The target is the MaoC-like domain of the enoyl-CoA hydratase ChsH3 from Mycobacterium tuberculosis.

Target sequence: APERAPDLQVAMPILPQQALLYRLCGDRNPLHSDPEFAAAAGFPRPILHGLCTYGMTCKAIVDALLDSDATAVAGYGARFAGVAYPGETLTVNVWKDGRRLVASVVAPT

Starting minibinder: HRERYLRRARRIIGRMRRVAREPDPAQRAVEFVYLVETLLPVLARLPEDEAAAIYRDVAREFADLFALARNFAEDEHHVRFERR

Folding the sequences together gives this model.
């Protein structure tokens, strides 16, 4: 992430049922729904689908900076190194860098 | 209230059908995930069993778009997620 303060911060509440709904889209990895499987993998509870974080981040940025016009996105790629949990509120930090937007997504402590 | 949310959900799903015809796969994926995230809060206002049924229908109709979006969500690069 850039060293300067972000130009914008957007809150992204994770709906409690999002993990279950995203499971219906075909990603049935038990890491996202089974507490025992999550515990075996080292997580205190099931983790959010990466696709969900990807989609939420896209919507937050488009709504905040692109007038809710997803056709204005020239490119969007994401790699999420950490995990998020259903029910949390994430923060998207956005830096404007010419035509590009650089962002980071952080979970509460 | 319920009927208003159902009309809104149907409108969003209609937009998903139009996005499915977008020729650029990267643009198709972005517009689709935007609409999925637009739909979820609307479905959250409906009874749970009804919301699940609608989402299951969406997942079935747009299975290829969900698969496409998963590919872009798992590809490299530009946004970093940092855990504190």
């Amino acid at each position: 992430a850039p060293e300067r303060a972000p130009d914008l911060q957007v809150a992204m509440p994770i709906l409690p049922q999002q993990a279950l709904l995203y499971r219906l889209c075909g990603d049935r990895n038990p890491l996202h729904s089974d507490p025992e499987f999550a515990a075996a993998a080292g997580f205190p509870r099931p983790i959010l689908h990466g696709l969900c974080t990807y989609g939420m981040t896209c919507k937050a940025i488009v709504d905040a900076l692109l007038d809710s016009d997803a056709t204005a996105v020239a490119g969007y790629g994401a790699r999420f190194a950490g995990v998020a949990y259903p029910g949390e509120t994430l923060t998207v930090n956005v830096w404007k860098d010419g035509r590009r937007l650089v962002a980071s997504v952080v979970a509460p402590t | 209230h319920r009927e208003r949310y159902l009309r809104r959900a149907r409108r969003i799903i209609g937009r998903m059908r139009r996005v499915a015809r977008e020729p650029d796969p990267a643009q198709r994926a972005v517009e689709f995930v935007y609409l999925v995230e637009t739909l979820l809060p609307v479905l959250a206002r409906l009874p749970e069993d009804e919301a699940a049924a609608i989402y299951r229908d969406v997942a079935r109709e747009f299975a290829d778009l969900f698969a496409l979006a998963r590919n872009f969500a798992e590809d490299e690069h530009h946004v970093r997620f940092e855990r504190r």

Every structure and outcome here is a computed prediction rather than a measurement.

The binder's Glu76 grazes target Ala78, and its Phe81 has no lasting contact. Would glycine in place of Glu76 and leucine in place of Phe81 change binding?

Prediction: Hardly, so the starting binder remains the working design. Gly76 forms backbone hydrogen bonds with target Ala78 and Phe80, and Leu81 enters a hydrophobic target pocket of Ile61, Val73, Tyr76 and Leu101. Losses along the binder's helices may offset these gains.

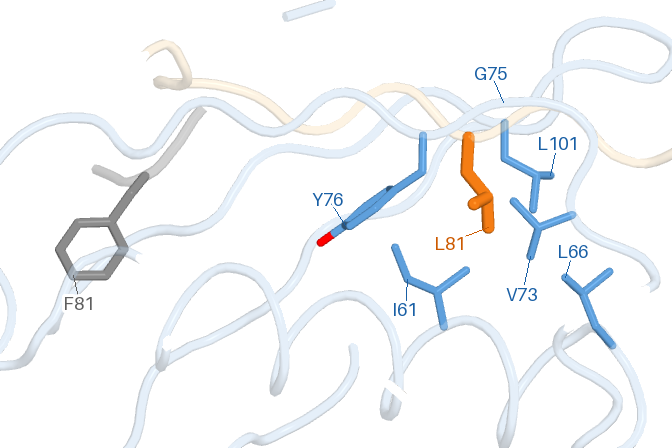
Leucine (orange) in place of Phe81 (gray, old binder overlaid), with target Ile61, Val73, Tyr76 and Leu101 (blue). Dashes in these pictures mark polar contacts in a single prediction; the text goes by what most predictions agree on, which may be fewer bonds.

The binder's Tyr55 rests against target Leu21 and Leu24, while its Arg80 lacks a steady partner. Do leucine in place of Tyr55 and glutamine in place of Arg80 weaken the interaction?

Prediction: No, it tightens, and this mutant becomes the working design. Leu55 keeps both leucine contacts, and Gln80 pairs its backbone with target Gly77. Better strand pairing may contribute, though neither mutation is tested alone.

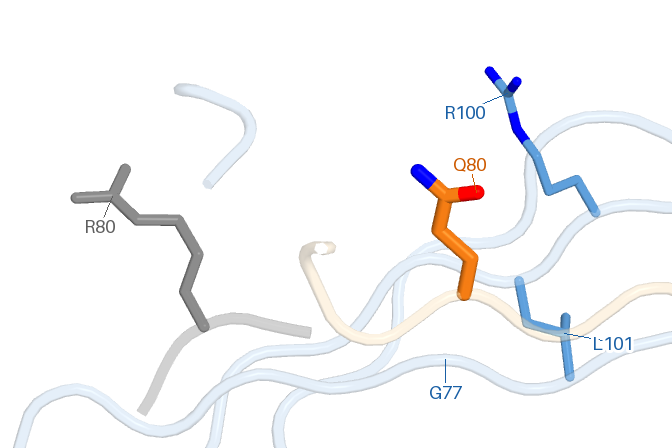
Glutamine in place of Arg80, overlaid, with target Gly77, Arg100 and Leu101.

The binder's Phe81 now fills the hydrophobic pocket, His77 meets target Gly77 and Arg79, and Val36 brushes target Tyr22. Do leucine in place of Val36, tryptophan in place of His77 and tyrosine in place of Phe81 help or hurt?

Prediction: They hurt badly. The pose shifts, with Trp77 against target Val73 and Tyr76, and Tyr81 displaced toward target Phe80 and Val83. The pocket may disfavor a buried hydroxyl, or the bulky tryptophan may force the move.

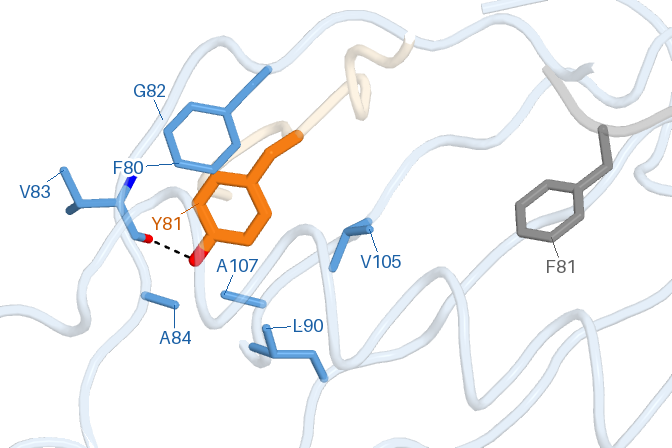
Tyrosine in place of Phe81, overlaid, with target Phe80, Val83 and Leu90.

The binder's Leu40 touches target Tyr22, Ala44 skims target Gln17, and Val79 contacts target Tyr76, Ala78 and Ala103. With isoleucine in place of Leu40, histidine in place of Ala44 and tryptophan in place of Val79, would it bind differently?

Prediction: Yes, far more weakly. His44 hydrogen-bonds to target Gln17 and Trp79 reaches target Tyr54, Cys58 and Ile61, but the binder's Gln80 loses its backbone pairing. The large ring may distort the strand.

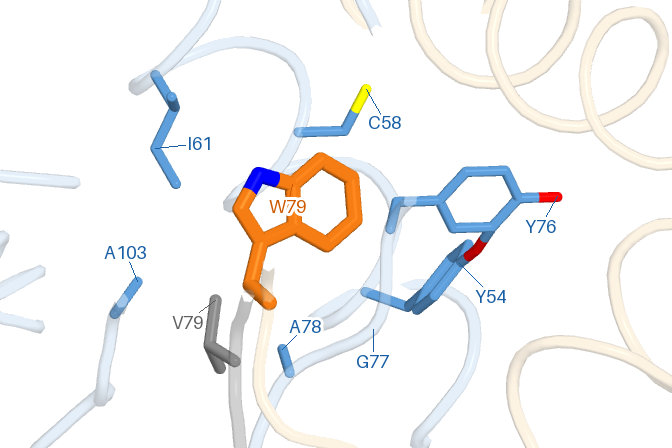
Tryptophan in place of Val79, with target Tyr54, Cys58 and Tyr76.

Phe81 occupies the pocket, while the binder's Ala52 grazes target Leu24 and its Arg83 meets target Leu66 and Arg99. Do methionine in place of Ala52, asparagine in place of Phe81 and glutamate in place of Arg83 weaken the interaction?

Prediction: Yes, severely. No reliable pose emerges, so contacts cannot explain the loss. Polar asparagine is plausibly a poor substitute for a buried hydrophobic anchor.

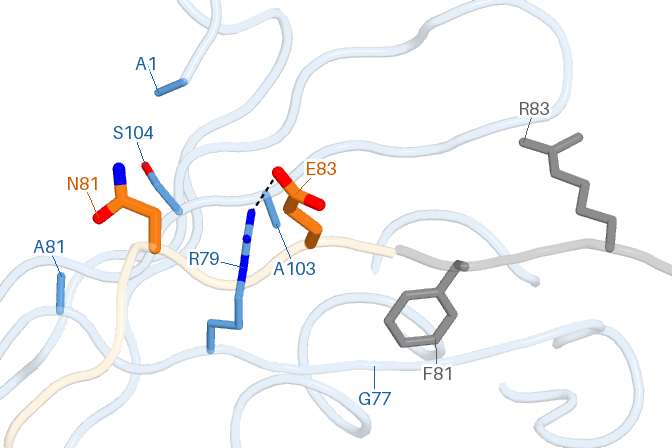
Asparagine in place of Phe81 and glutamate in place of Arg83, overlaid, with target Gly77, Arg79 and Ala103.

On the binder's strand, Val79 lies against target Tyr76, Ala78 and Ala103, Gln80 pairs with target Gly77, and Phe81 holds the pocket. Do threonine in place of Val79, glutamate in place of Gln80 and leucine in place of Phe81 help or hurt?

Prediction: They help slightly, and all are carried forward. Thr79 hydrogen-bonds to the backbone of target Arg79, Glu80 forms a salt bridge with target Arg100, and Leu81 stays in the pocket. Adding polar partners while keeping the anchor probably accounts for the gain.

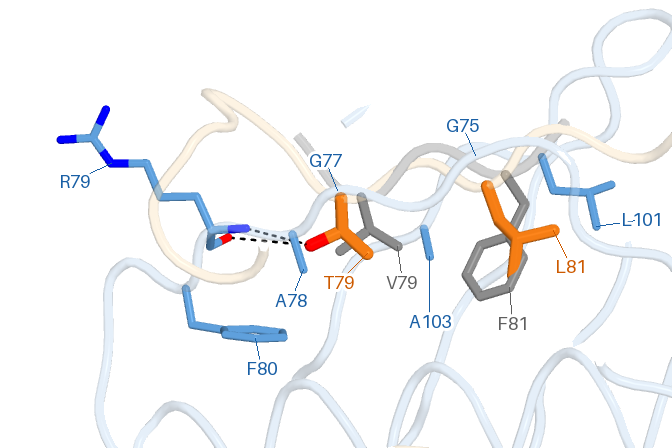
Leucine in place of Phe81 and threonine in place of Val79, with target Arg79, Leu101 and Ala103.

The binder's Ala9 makes no steady contact, its loop residue Glu76 touches target Gly77 and Ala78, and its His77 brushes target Arg79. Would serine in place of Ala9, proline in place of Glu76 and glutamate in place of His77 alter binding?

Prediction: Yes, it weakens slightly. Pro76 adds contact with target Arg79, but Glu77 finds no partner and Thr79 loses its hydrogen bond to that arginine. A stiffer loop may unsettle the adjoining strand.

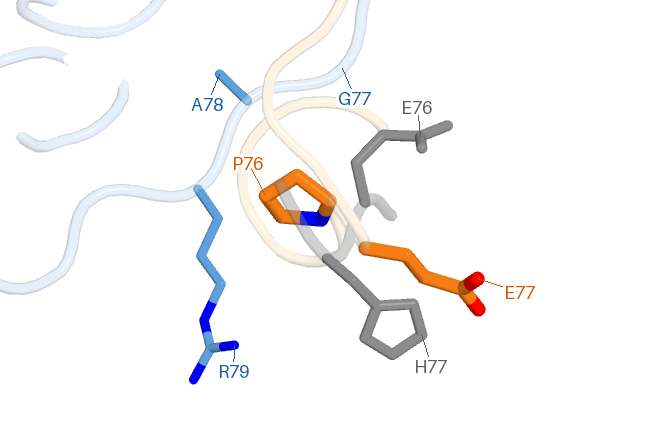
Proline in place of Glu76 and glutamate in place of His77, with target Gly77, Ala78 and Arg79.

The binder's Thr38 just reaches target Lys59, and its Leu81 sits in the pocket. Do arginine in place of Thr38 and phenylalanine in place of Leu81 weaken the interaction?

Prediction: Yes, greatly. Arg38 presses against target Lys59, Phe81 adds target Cys58, and hydrogen bonds from binder Thr79 and Glu82 are lost. Since phenylalanine served in an earlier working design, repulsion between arginine and lysine is a reasonable suspect.

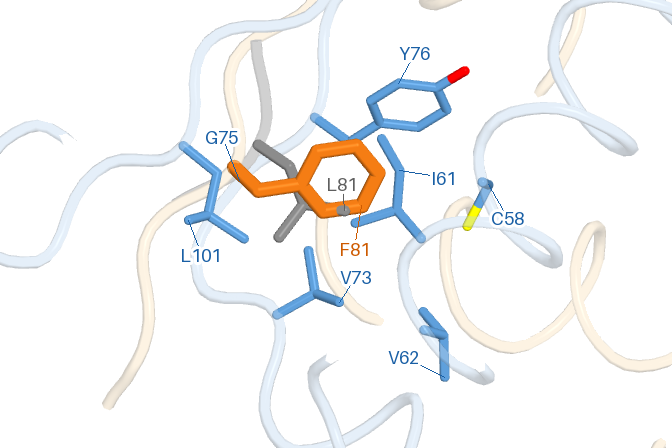
Phenylalanine in place of Leu81, with target Cys58, Ile61 and Tyr76.

The binder's His1 has no regular partner, Val30 contacts target Val73 and Tyr76, and Leu55 meets target Leu21 and Leu24. Do serine in place of His1, isoleucine in place of Val30 and phenylalanine in place of Leu55 help or hurt?

Prediction: They hurt. Ile30 adds target Gly75, Phe55 keeps the same neighbors, and binder Glu82 loses a salt bridge. Position 55 may prefer leucine to an aromatic ring, consistent with the earlier tyrosine replacement.

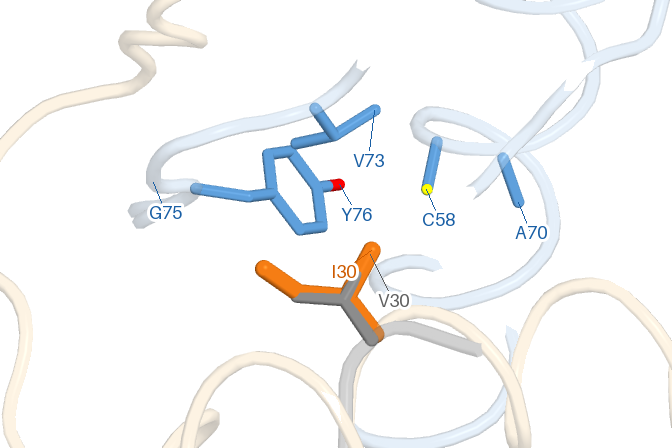
Isoleucine in place of Val30, with target Val73, Gly75 and Tyr76.

The binder's Glu31 lies on target Ala70 and Thr71, and its Val33 on target Tyr54 and Gly55, while its Glu82 salt-bridges target Arg99. With glutamine in place of Glu31, serine in place of Val33 and leucine in place of Glu82, would it bind differently?

Prediction: Yes, much more weakly. Gln31 keeps its neighbors, Ser33 disengages, and Leu82 trades the salt bridge for contact with target Arg100. The contacts do not settle which change is responsible.

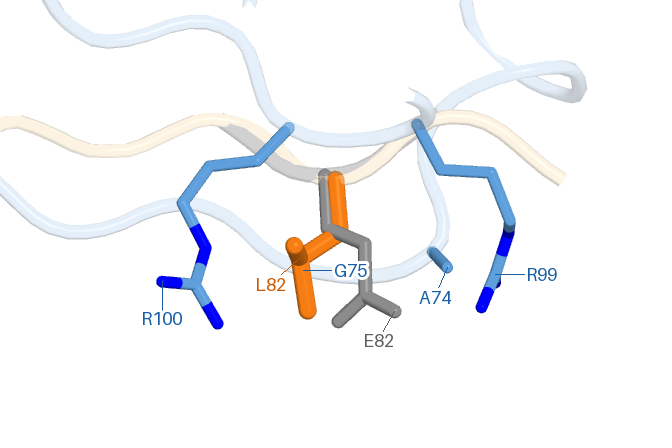
Leucine in place of Glu82, with target Ala74, Arg99 and Arg100.

Besides its salt bridge, binder Glu82 pairs with target Ala74 and Gly75. Val30 still touches target Val73 and Tyr76, and Arg56 skims target Leu24. Do isoleucine in place of Val30, alanine in place of Arg56 and leucine in place of Glu82 weaken the interaction?

Prediction: No, it tightens, giving a new working design. Ile30 adds target Gly75, and Leu82 keeps its pairing while covering target Ala74, Gly75 and Arg99. Ala56 stays marginal. Nonpolar cover may suit these small strand residues, but Ile30 and Leu82 each appeared in a losing mutant, so their companions apparently matter.

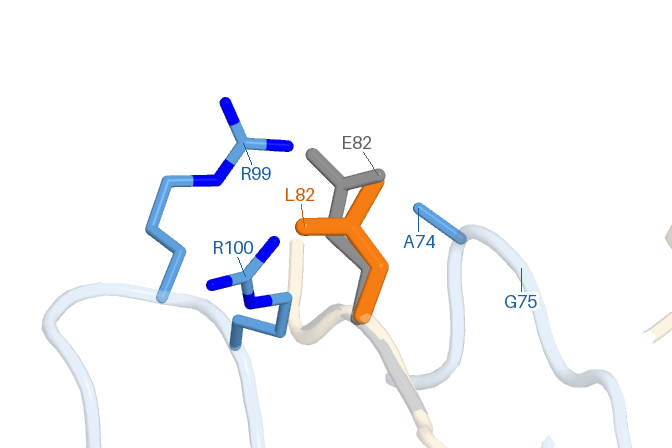
Leucine in place of Glu82, with target Ala74, Gly75 and Arg99.

The binder's Pro41 grazes target Leu15, Arg83 bonds to the backbone of target Gly98 and Arg99, and Arg84 to that of target Thr71 and Ala72. Do leucine in place of Pro41, histidine in place of Arg83 and valine in place of Arg84 help or hurt?

Prediction: Neither, and they are not kept. Leu41 stays peripheral, His83 pairs with target Ala74 and Gly75, and Val84 with target Arg99. The strand seems to slide into a comparable arrangement.

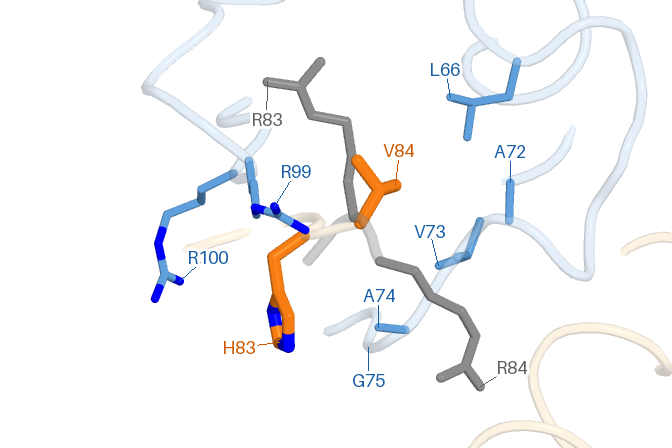
Histidine in place of Arg83 and valine in place of Arg84, overlaid, with target Leu66, Ala74 and Arg99.

The binder's Glu31 contacts target Ala70 and Thr71, Ala52 brushes target Leu24, and Leu82 covers target Ala74, Gly75 and Arg99. Would leucine in place of Glu31, valine in place of Ala52 and isoleucine in place of Leu82 change binding?

Prediction: Essentially no, so the working design stands. Leu31 keeps the same partners, Val52 settles against target Leu24, and Ile82 exchanges target Arg99 for Arg100. The preserved backbone pairing at 82 may explain the tolerance there.

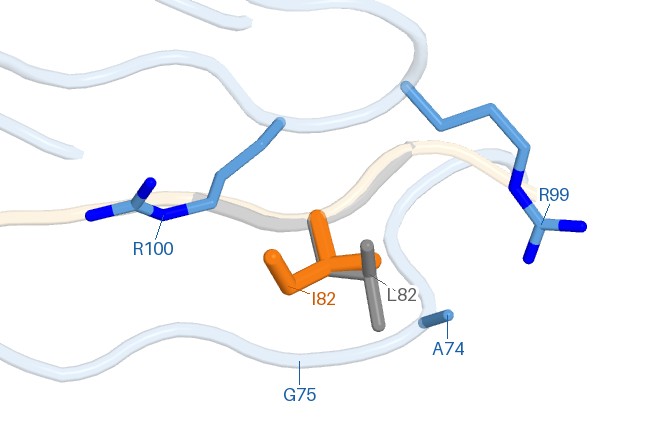
Isoleucine in place of Leu82, with target Ala74, Gly75 and Arg100.

The binder's Glu31 still meets target Ala70 and Thr71, and its Val33 target Tyr54 and Gly55. Do glutamine in place of Glu31 and aspartate in place of Val33 weaken the interaction?

Prediction: No, it is essentially unaffected, and the working design stays. The pose shifts, Gln31 keeps its partners, and Asp33 only skims target Tyr54. New contacts with target Gln17 and Leu51 may compensate, so losing valine need not explain the serine mutant's large drop.

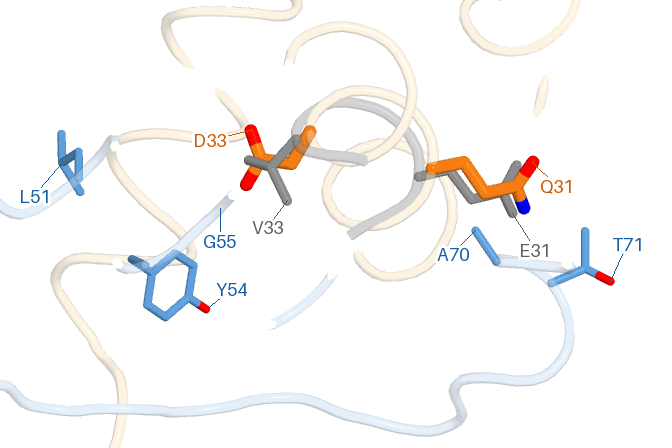
Glutamine in place of Glu31 and aspartate in place of Val33, with target Tyr54, Ala70 and Thr71.

The best design overall, predicted to bind far better than the start, carries Ile30, Leu55, Ala56, Thr79, Glu80, Leu81 and Leu82.

Final sequence: HRERYLRRARRIIGRMRRVAREPDPAQRAIEFVYLVETLLPVLARLPEDEAAAILADVAREFADLFALARNFAEDEHHTELLRR

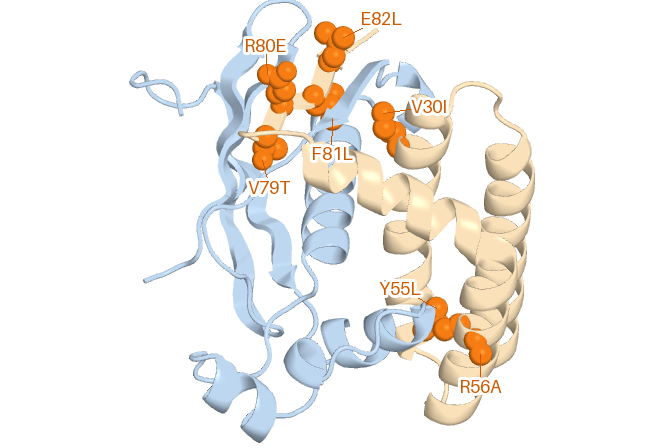
The final complex, with the target pale blue, the binder pale orange and the mutated side chains as orange spheres.

The predictions favor a binder strand, positions 79 to 83, whose backbone pairs with the target around Ala74 to Gly77 and Arg99 to Ala103. They favor a hydrophobic anchor at 81, leucine in the best design, flanked by a small hydrogen-bonding residue at 79, an acid at 80 facing target Arg100, and leucine or isoleucine at 82. On the binder's helices, aliphatic residues at 30 and 55 cover nonpolar patches, while Tyr34, never mutated, hydrogen-bonds to target Asp63.

Because mutations always come in groups, the cautions are inferences. The predictions disfavor mutants with polar groups at 81, tryptophan at 77 or 79, an aromatic ring at 55, or a positive charge at 38 beside target Lys59.